The target is ZapA, a cell division protein from Bacillota, or possibly one domain of it.

Target sequence: MNKTVVKIQGSEYQMVGDTPVEKMHKIAEYVDSEMNMIAEANSKLSTSAVAILTSLNIADLLFECSEENERLLAQVKEISENSSCDEKKYSELEDIISQNRIELEKKNAEISNLEIRMQELMGIINDKKKEILELKNSDKKSEAFIELEKKLAEAEKKAEESEKLASEFQNRAYEIQMKYEAK

Starting binder, a 70-residue minibinder: SAERRRRRVAALAKKGVAVLLEGGDDLSEPELIAAQFLILRHARKMARDHPDADLDDLLEEMARWVRRNR

The two are predicted to dock like this:
Amino acid sequence: MNKTVVKIQGSEYQMVGDTPVEKMHKIAEYVDSEMNMIAEANSKLSTSAVAILTSLNIADLLFECSEENERLLAQVKEISENSSCDEKKYSELEDIISQNRIELEKKNAEISNLEIRMQELMGIINDKKKEILELKNSDKKSEAFIELEKKLAEAEKKAEESEKLASEFQNRAYEIQMKYEAK
Amino acid sequence: SAERRRRRVAALAKKGVAVLLEGGDDLSEPELIAAQFLILRHARKMARDHPDADLDDLLEEMARWVRRNR
């Protein structure tokens, strides 16, 4: 329990309670200052009228402060809800970015693999063309020559299929990147 | 500052009461309390809404306000 004596308009009052003594004096000083201002503005007022006006003034300030507090709390709530919504949207976009990055890596690896296979088939095609040319120089209608021409046609067909597939993956990767960058 | 704003409110309230009493009306004490409360409330509003305005301009506006609201 804290105890102190405060002075208001020349009279002393003992204040007792849990409030710090410093604050008790601050309260009394504020009230006394407001009463002085009101009395100085109008010397015709009785002491009781000054007290009534001071009470009205303090109550009016209290209600204004209470209304402002409610308005500020509503603003904090609105800002908090918008911030939470924005954080959720940002987190969702980060997930999409991560998934797209993974998908792009997979498609790029597939393109690289198909490019390697295409180069291998092109090498086989060139080797078979040389072999056919050598056979044409030595014997044009042998059974070996006919078999090599068949194998060449098969290799060329496989190379065309691989090139088409690689182009399709490149287009899909480009589309994913353009959709992502357009945002 | 808080002290500057308080001084402006005090000056405005004093001016408003002086204009109120110029009217020559014989107001009862309850009527003085009600009128002076409204003047003080308006003084706080003026000082709050126009913190950088010239005090003489605010005093003139207070005088006009009191005369309109007699």
């Amino acid at each position: 329990m804290n105890k102190t004596v405060v002075k208001i308009q020349g009279s002393e009052y003992q204040m007792v309670g849990d409030t710090p003594v410093e604050k008790m004096h601050k309260i009394a000083e504020y009230v006394d200052s407001e009463m002085n201002m009101i009395a100085e503005a109008n010397s015709k007022l009785s002491t009781s009228a000054v007290a009534i006006l001071t009470s009205l003034n303090i109550a009016d300030l209290l209600f204004e402060c209470s209304e402002e507090n409610e308005r500020l709390l509503a603003q904090v709530k609105e800002i908090s809800e918008n911030s939470s919504c924005d954080e959720k949207k940002y987190s969702e976009l980060e997930d999409i970015i991560s998934q797209n990055r993974i998908e792009l890596e997979k498609k790029n690896a597939e393109i690289s693999n198909l490019e390697i296979r295409m180069q291998e088939l092109m090498g086989i095609i060139n080797d078979k063309k040389k072999e056919i040319l050598e056979l044409k120089n030595s014997d044009k209608k042998s059974e070996a020559f006919i078999e090599l021409e068949k194998k060449l046609a098969e290799a060329e067909k496989k190379a065309e299929e691989s090139e088409k597939l690689a182009s399709e993956f490149q287009n899909r990767a480009y589309e994913i990147q353009m959709k992502y960058e357009a945002k | 500052s808080a002290e500057r704003r308080r001084r402006r409110v005090a000056a405005l309230a004093k001016k408003g009461v002086a204009v109120l009493l110029e009217g020559g009306d014989d107001l009862s004490e309850p009527e003085l309390i009600a009128a002076q409360f409204l003047i003080l409330r308006h003084a706080r509003k003026m000082a709050r809404d126009h913190p950088d305005a010239d005090l003489d301009d605010l005093l003139e506006e207070m005088a006009r306000w009191v005369r309109r609201n007699r």

The site spans the target's helices from Ser33 to Glu64, including a loop from Asn42 to Ser46, and the binder meets it with two helices. All structures and binding changes here are a model's predictions, not observations. Each design is compared with the best so far, the incumbent.

Q: The binder's Val17 rests on the target's Ala41 and Asn42, and Leu21 grazes Asn42. Gln36 hydrogen-bonds to Asn42 and the Ile38 backbone and touches Leu53. How does V17A/L21N/Q36T affect the bound state?

A: It is predicted to be greatly destabilised, with no reliable pose. Threonine may be too short for glutamine's hydrogen bonds, though no swap is isolated.

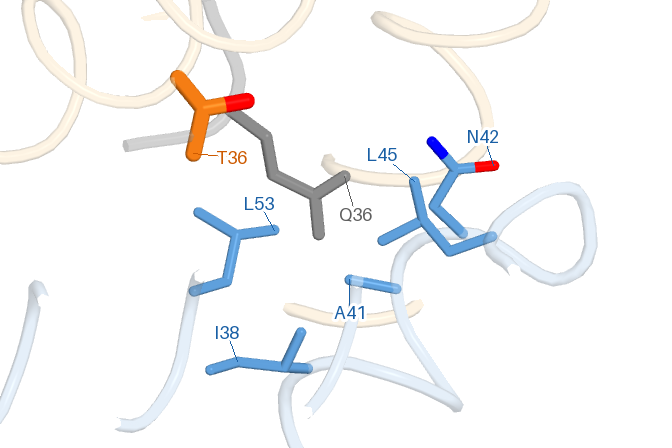
Q36T laid onto the incumbent's pose near Ile38 and Asn42, with the old side chain gray, the new orange and target residues blue. Each close-up shows one of several predicted models, with close polar atoms joined by dashes; the text goes by what most predictions agree on, which may be fewer bonds.

Q: The binder's Glu29 hydrogen-bonds to the target's Ser46 and touches Ala49. Does E29Q reduce affinity?

A: No, predicted affinity increases, and this becomes the incumbent. Gln29 keeps the Ser46 bonds, adds one to the Lys44 backbone and contacts Leu45, while binder Leu32 settles against Lys44 and Leu45. An amide can donate hydrogen bonds to backbone carbonyls, which probably gives it the edge over a carboxylate.

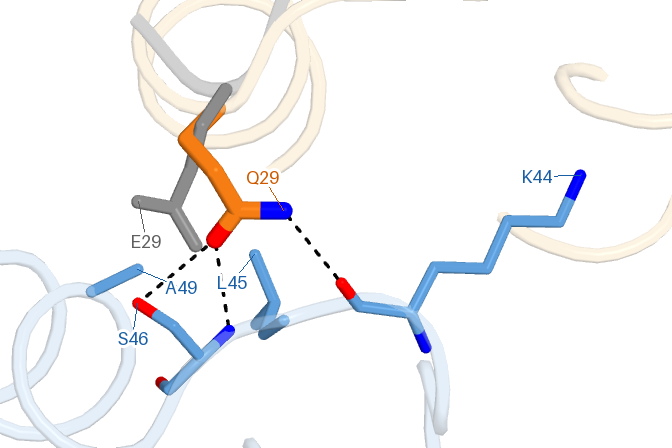
E29Q beside Lys44, Leu45 and Ser46.

Q: Binder Val17 and Gln36 flank the target's Asn42, and Leu32 lies against Lys44 and Leu45. True or false: V17I/L32R/Q36I binds less tightly than the incumbent.

A: True, far less tightly in the prediction. Ile36 touches Leu45 and Leu53 but cannot replace the hydrogen bonds. Ile17 loses Asn42, Arg32 loses Lys44, and Gln29 loses its Lys44 bond. A weakened grip on the loop is the likely cause.

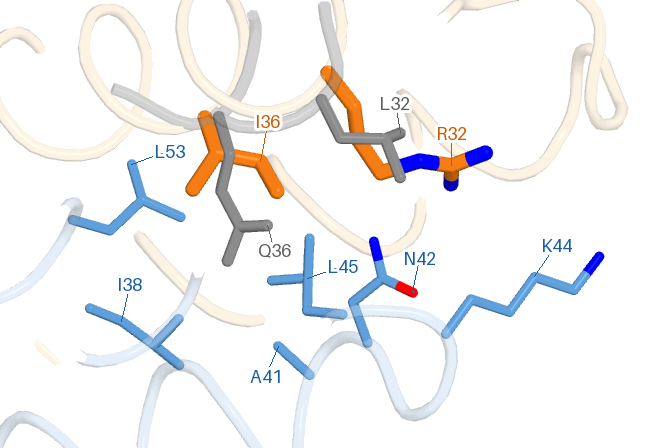
Q36I and L32R near Asn42, Lys44 and Leu53.

Q: Binder Val17 and Leu32 contact the target's loop, and Ile33 sits on Ala49 and Ile52. Should we expect V17A/L32V/I33P to improve the binder?

A: No, expect a steep decline, with no dependable pose. Proline may distort the second helix, and the smaller side chains may leave gaps.

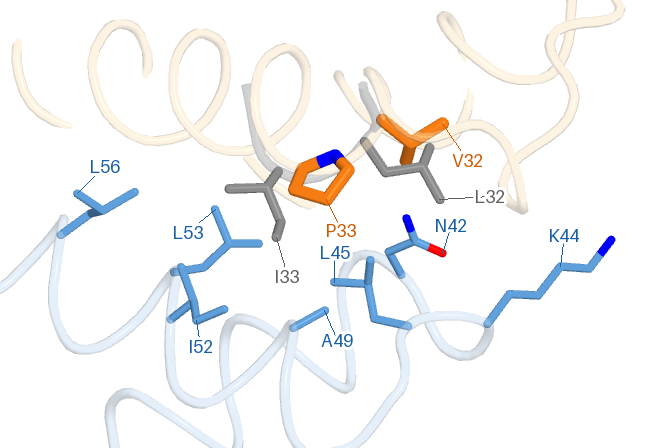
I33P and L32V near Leu45, Ala49 and Ile52.

Q: Binder Ala10 touches the target's Met37, Lys14 touches Ala41, and Arg41 forms a salt bridge with Asp60. True or false: A10Q/K14L/R41L would outperform the incumbent.

A: False, it is predicted to underperform badly. Each new residue keeps its partner, but Leu41 offers Asp60 no countercharge, and binder Leu40 loses Met37. The broken salt bridge is a plausible contributor.

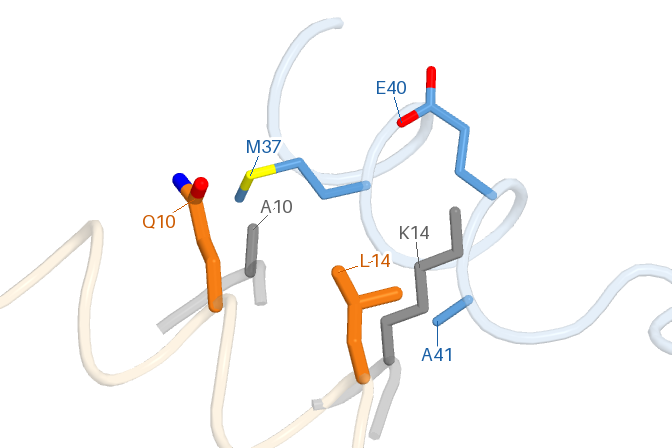
K14L and A10Q facing Met37, Glu40 and Ala41.

Q: Binder Val17 and Gln36 meet the target's Asn42, and Leu40 nestles against Met37, Ile38 and Asn57. Does V17Y/Q36W/L40T gain or lose affinity?

A: It loses much of its predicted affinity and finds no convincing pose. The rings may crowd Asn42, while threonine probably underfills leucine's place.

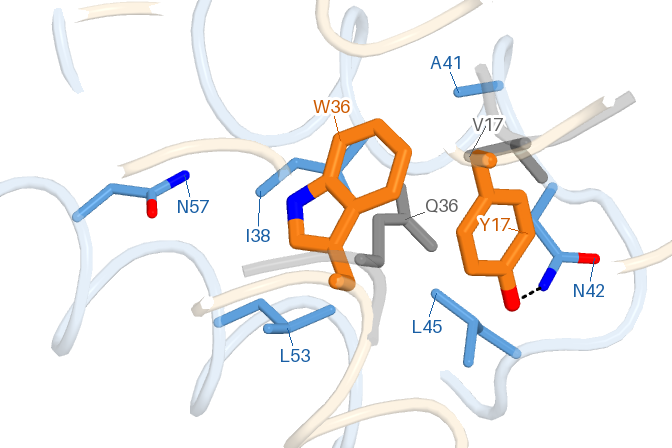
Q36W and V17Y around Ala41, Asn42 and Leu53.

Q: Binder Ile33 covers the target's Ala49 and Ile52. What does I33S do to the bound state?

A: The model has it severely destabilised, leaving the pose uncertain. This lone swap suggests that a small polar side chain cannot cover the hydrophobic patch.

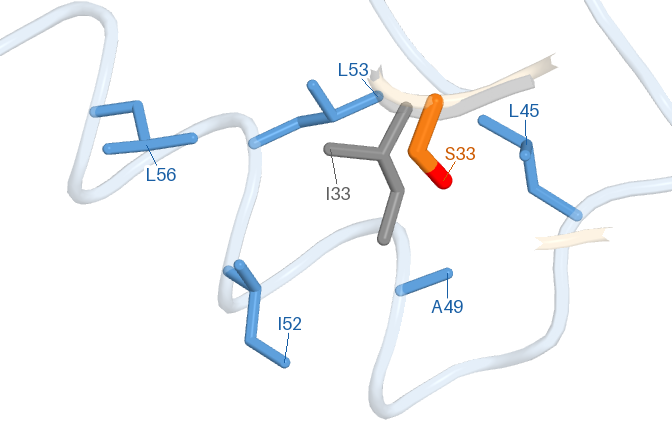
I33S near Ala49, Ile52 and Leu53.

Q: Binder Gln29 hydrogen-bonds to the target's Lys44 and Ser46. Does Q29M reduce affinity?

A: Yes, computed affinity decreases. Met29 touches Leu45 and Ala49 without those bonds, binder Leu32 leaves the loop, and Phe37 loses Leu53. Similar length apparently cannot substitute for the amide.

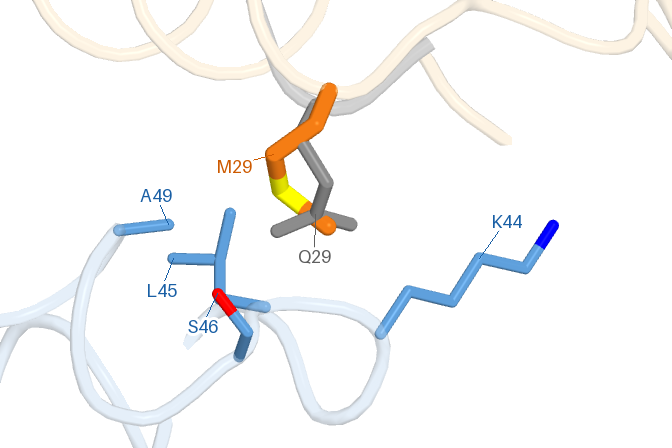
Q29M beside Lys44, Leu45, Ser46 and Ala49.

Q: Binder Gln29 holds the target's loop, and Leu40 contacts Met37, Ile38 and Asn57. Arg44 bonds to Asn57 and Asp60 and touches Leu61. True or false: Q29H/L40Y/R44I binds less tightly than the incumbent.

A: True, predicted binding is far weaker, with no trustworthy pose. Tyrosine may be too bulky and isoleucine removes a charge pair, but the blame cannot be apportioned.

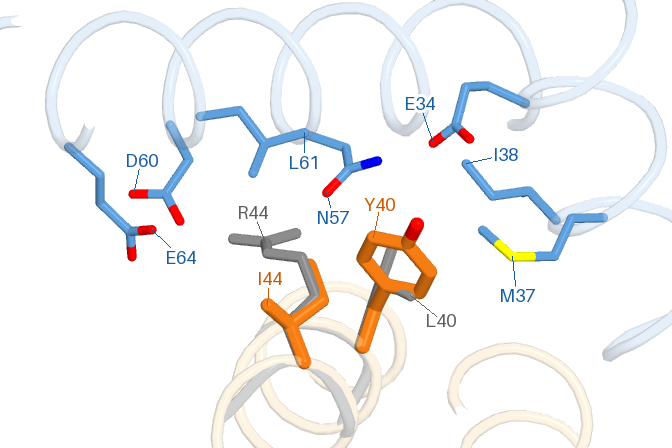
L40Y and R44I laid onto the incumbent's pose near Met37, Asn57 and Asp60.

Q: Binder Gln36 links the target's Ile38 backbone and Asn42. Should we expect Q36Y to help?

A: No, expect a large decline. Tyr36 still hydrogen-bonds to Asn42 and touches Leu45 and Leu53, but loses the Ile38 bond. The rigid ring may fit poorly, though these contacts hardly explain so large a drop.

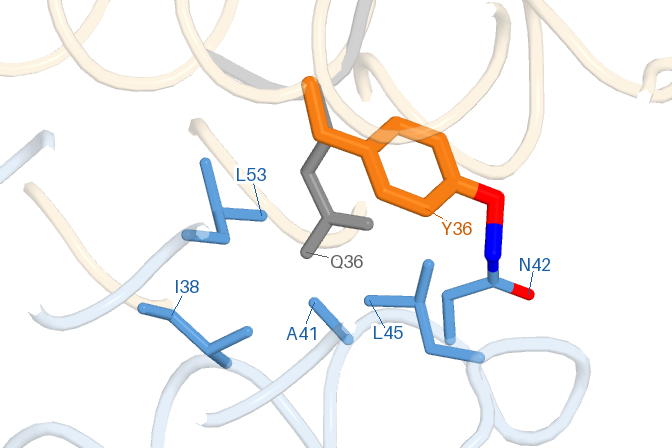
Q36Y among Ile38, Asn42, Leu45 and Leu53.

Q: Binder Leu21 touches the target's Lys44, Leu32 touches Lys44 and Leu45, and Phe37 lies across Leu53, Leu56 and Asp60. True or false: L21N/L32Q/F37L would outperform the incumbent.

A: True, it is predicted to do better, and it takes over as incumbent. Asn21 and Gln32 both hydrogen-bond to Asn42, and Leu37 keeps Leu53 and Leu56. The target's Glu64 now pairs with binder Arg44 instead of Arg48. Amides plausibly suit the polar loop, though no swap earns sole credit.

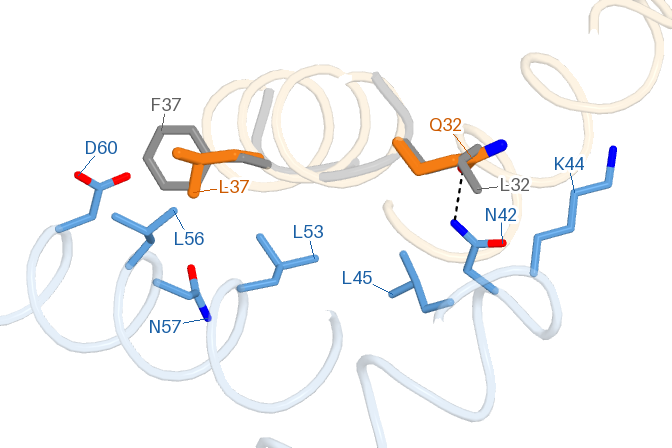
F37L and L32Q near Asn42, Leu53 and Leu56.

Q: Binder Val17 touches the target's Ala41 and Asn42, Gly23 sits in a loop without a steady partner, and Leu37 covers Leu53 and Leu56. Does V17A/G23D/L37R gain or lose affinity?

A: It gains predicted affinity and becomes the incumbent. Arg37 keeps both leucine contacts and adds a salt bridge to Asp60, while Ala17 retains Asn42 and Asp23 stays unengaged. Binder Leu40 picks up Met37 and Leu53. Arginine's greasy stem and charged tip probably suit this border, although its effect is not isolated. Gln36 loses its Ile38 bond, so that bond appears dispensable here.

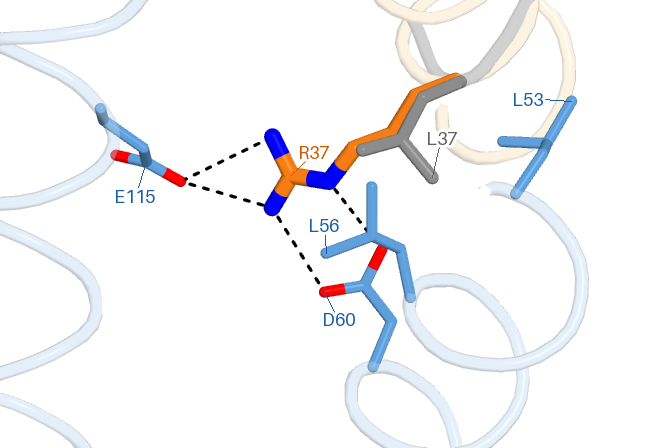
L37R near Leu53, Leu56 and Asp60, with the old binder laid onto the new pose.

Q: Binder Arg6 hydrogen-bonds to the target's Ser33 and pairs with Glu34. How does R6H affect the bound state?

A: It is essentially unaltered in the model, so the incumbent stays. His6 hydrogen-bonds to Glu34, which seems sufficient at this edge of the site.

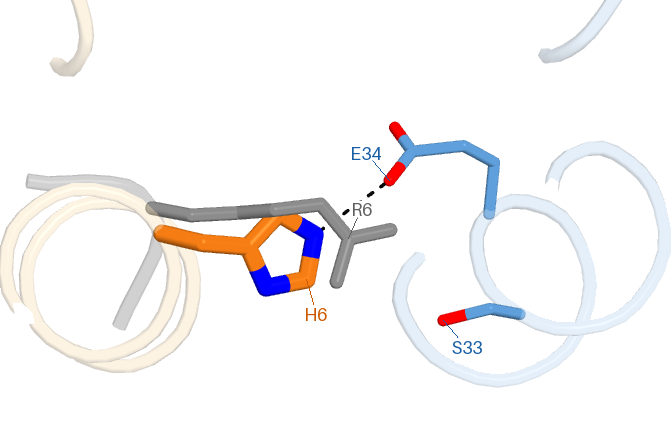
R6H beside Ser33 and Glu34.

Q: Binder Ala10 and Lys14 touch the target's Met37 and Ala41 respectively, while Glu31 has no steady partner. Does A10I/K14M/E31Y reduce affinity?

A: Yes, predicted affinity falls sharply, and no credible pose emerges. Both designs that enlarge Ala10 and remove Lys14's charge fare badly, hinting that one of those changes is costly.

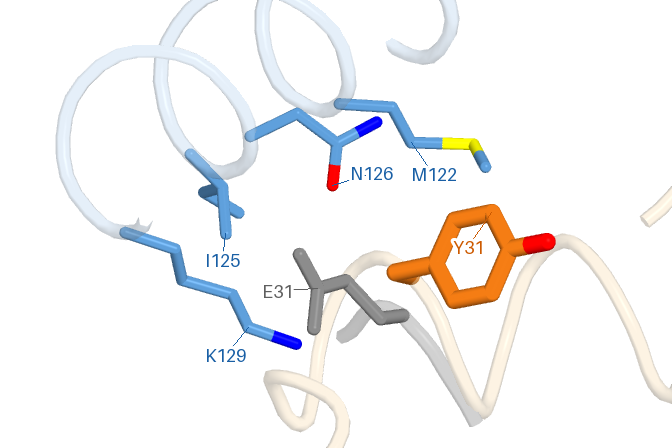
E31Y laid onto the incumbent's pose near Met122, Ile125, Asn126 and Lys129.

Q: Binder Ser28 and Glu31 make no lasting contact, while Gln32 bonds to the target's Asn42 and touches Lys44. True or false: S28W/E31W/Q32L binds less tightly than the incumbent.

A: True, much less tightly by the model, which cannot place it reliably. Leu32 forfeits a hydrogen bond, but earlier incumbents tolerated it, so the bulky tryptophans are also suspects.

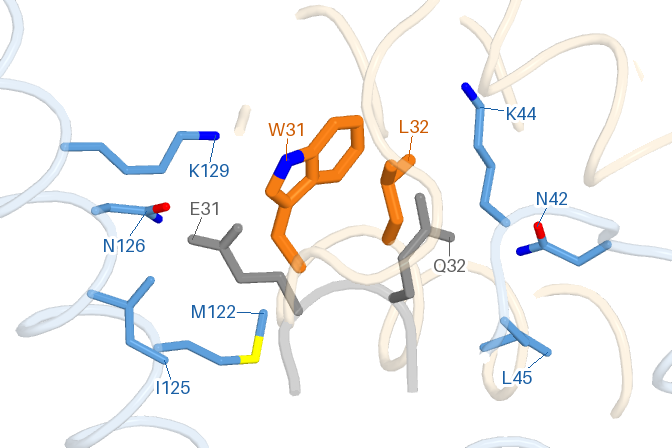
Q32L and E31W laid onto the incumbent's pose near Asn42, Lys44 and Ile125.

Q: Binder Leu27 and Pro30 lack steady partners, and Ile33 touches the target's Ala49, Ile52 and Leu53. Should we expect L27E/P30M/I33V to improve the binder?

A: No, expect a decline. Glu27 and Met30 remain unengaged, and Val33 reaches only Ala49. As with serine, a shorter side chain probably leaves the patch undercovered.

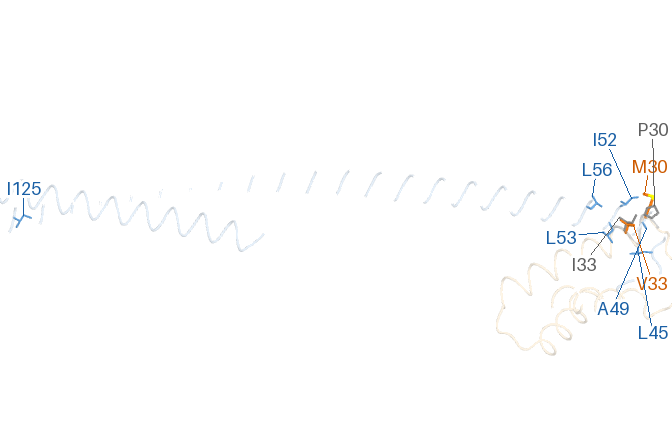
I33V and P30M near Ala49, Ile52 and Leu53.

The best design overall carries V17A/L21N/G23D/E29Q/L32Q/F37R and is predicted to bind far better than the start, with a confidently modelled interface.

Final sequence: SAERRRRRVAALAKKGAAVLNEDGDDLSQPEQIAAQRLILRHARKMARDHPDADLDDLLEEMARWVRRNR

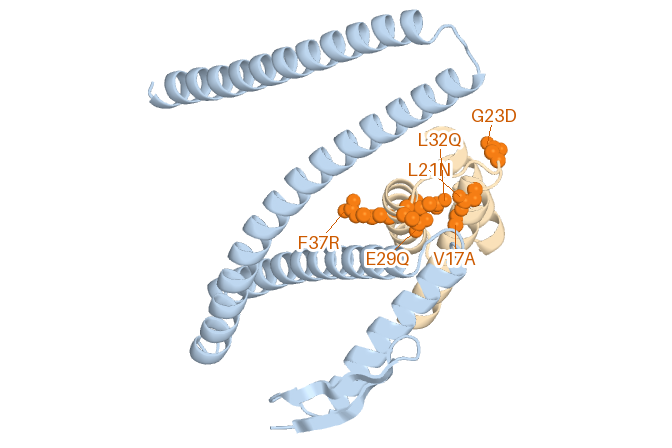
The final complex, target pale blue and binder pale orange, with side chains that differ from the start as orange spheres.

What does this target want? At its loop, the predictions favor amides: binder Gln29 for the Lys44 and Ser46 backbone, and Asn21, Gln32 and Gln36 around Asn42. Its hydrophobic surface suits binder Ile33 over Ala49, Ile52 and Leu53, and Leu40 against Met37 and Ile38. Its acidic Asp60 and Glu64 suit arginines at binder positions 37, 41 and 44. Position 6 accepts arginine or histidine.

The clearest predicted penalties, from single swaps, come from serine at 33, tyrosine at 36 and methionine at 29. More tentatively, the predictions disfavor enlarging Ala10, replacing Lys14 or Leu40, removing the charge at 41 or 44, and adding aromatic bulk at 28 or 31.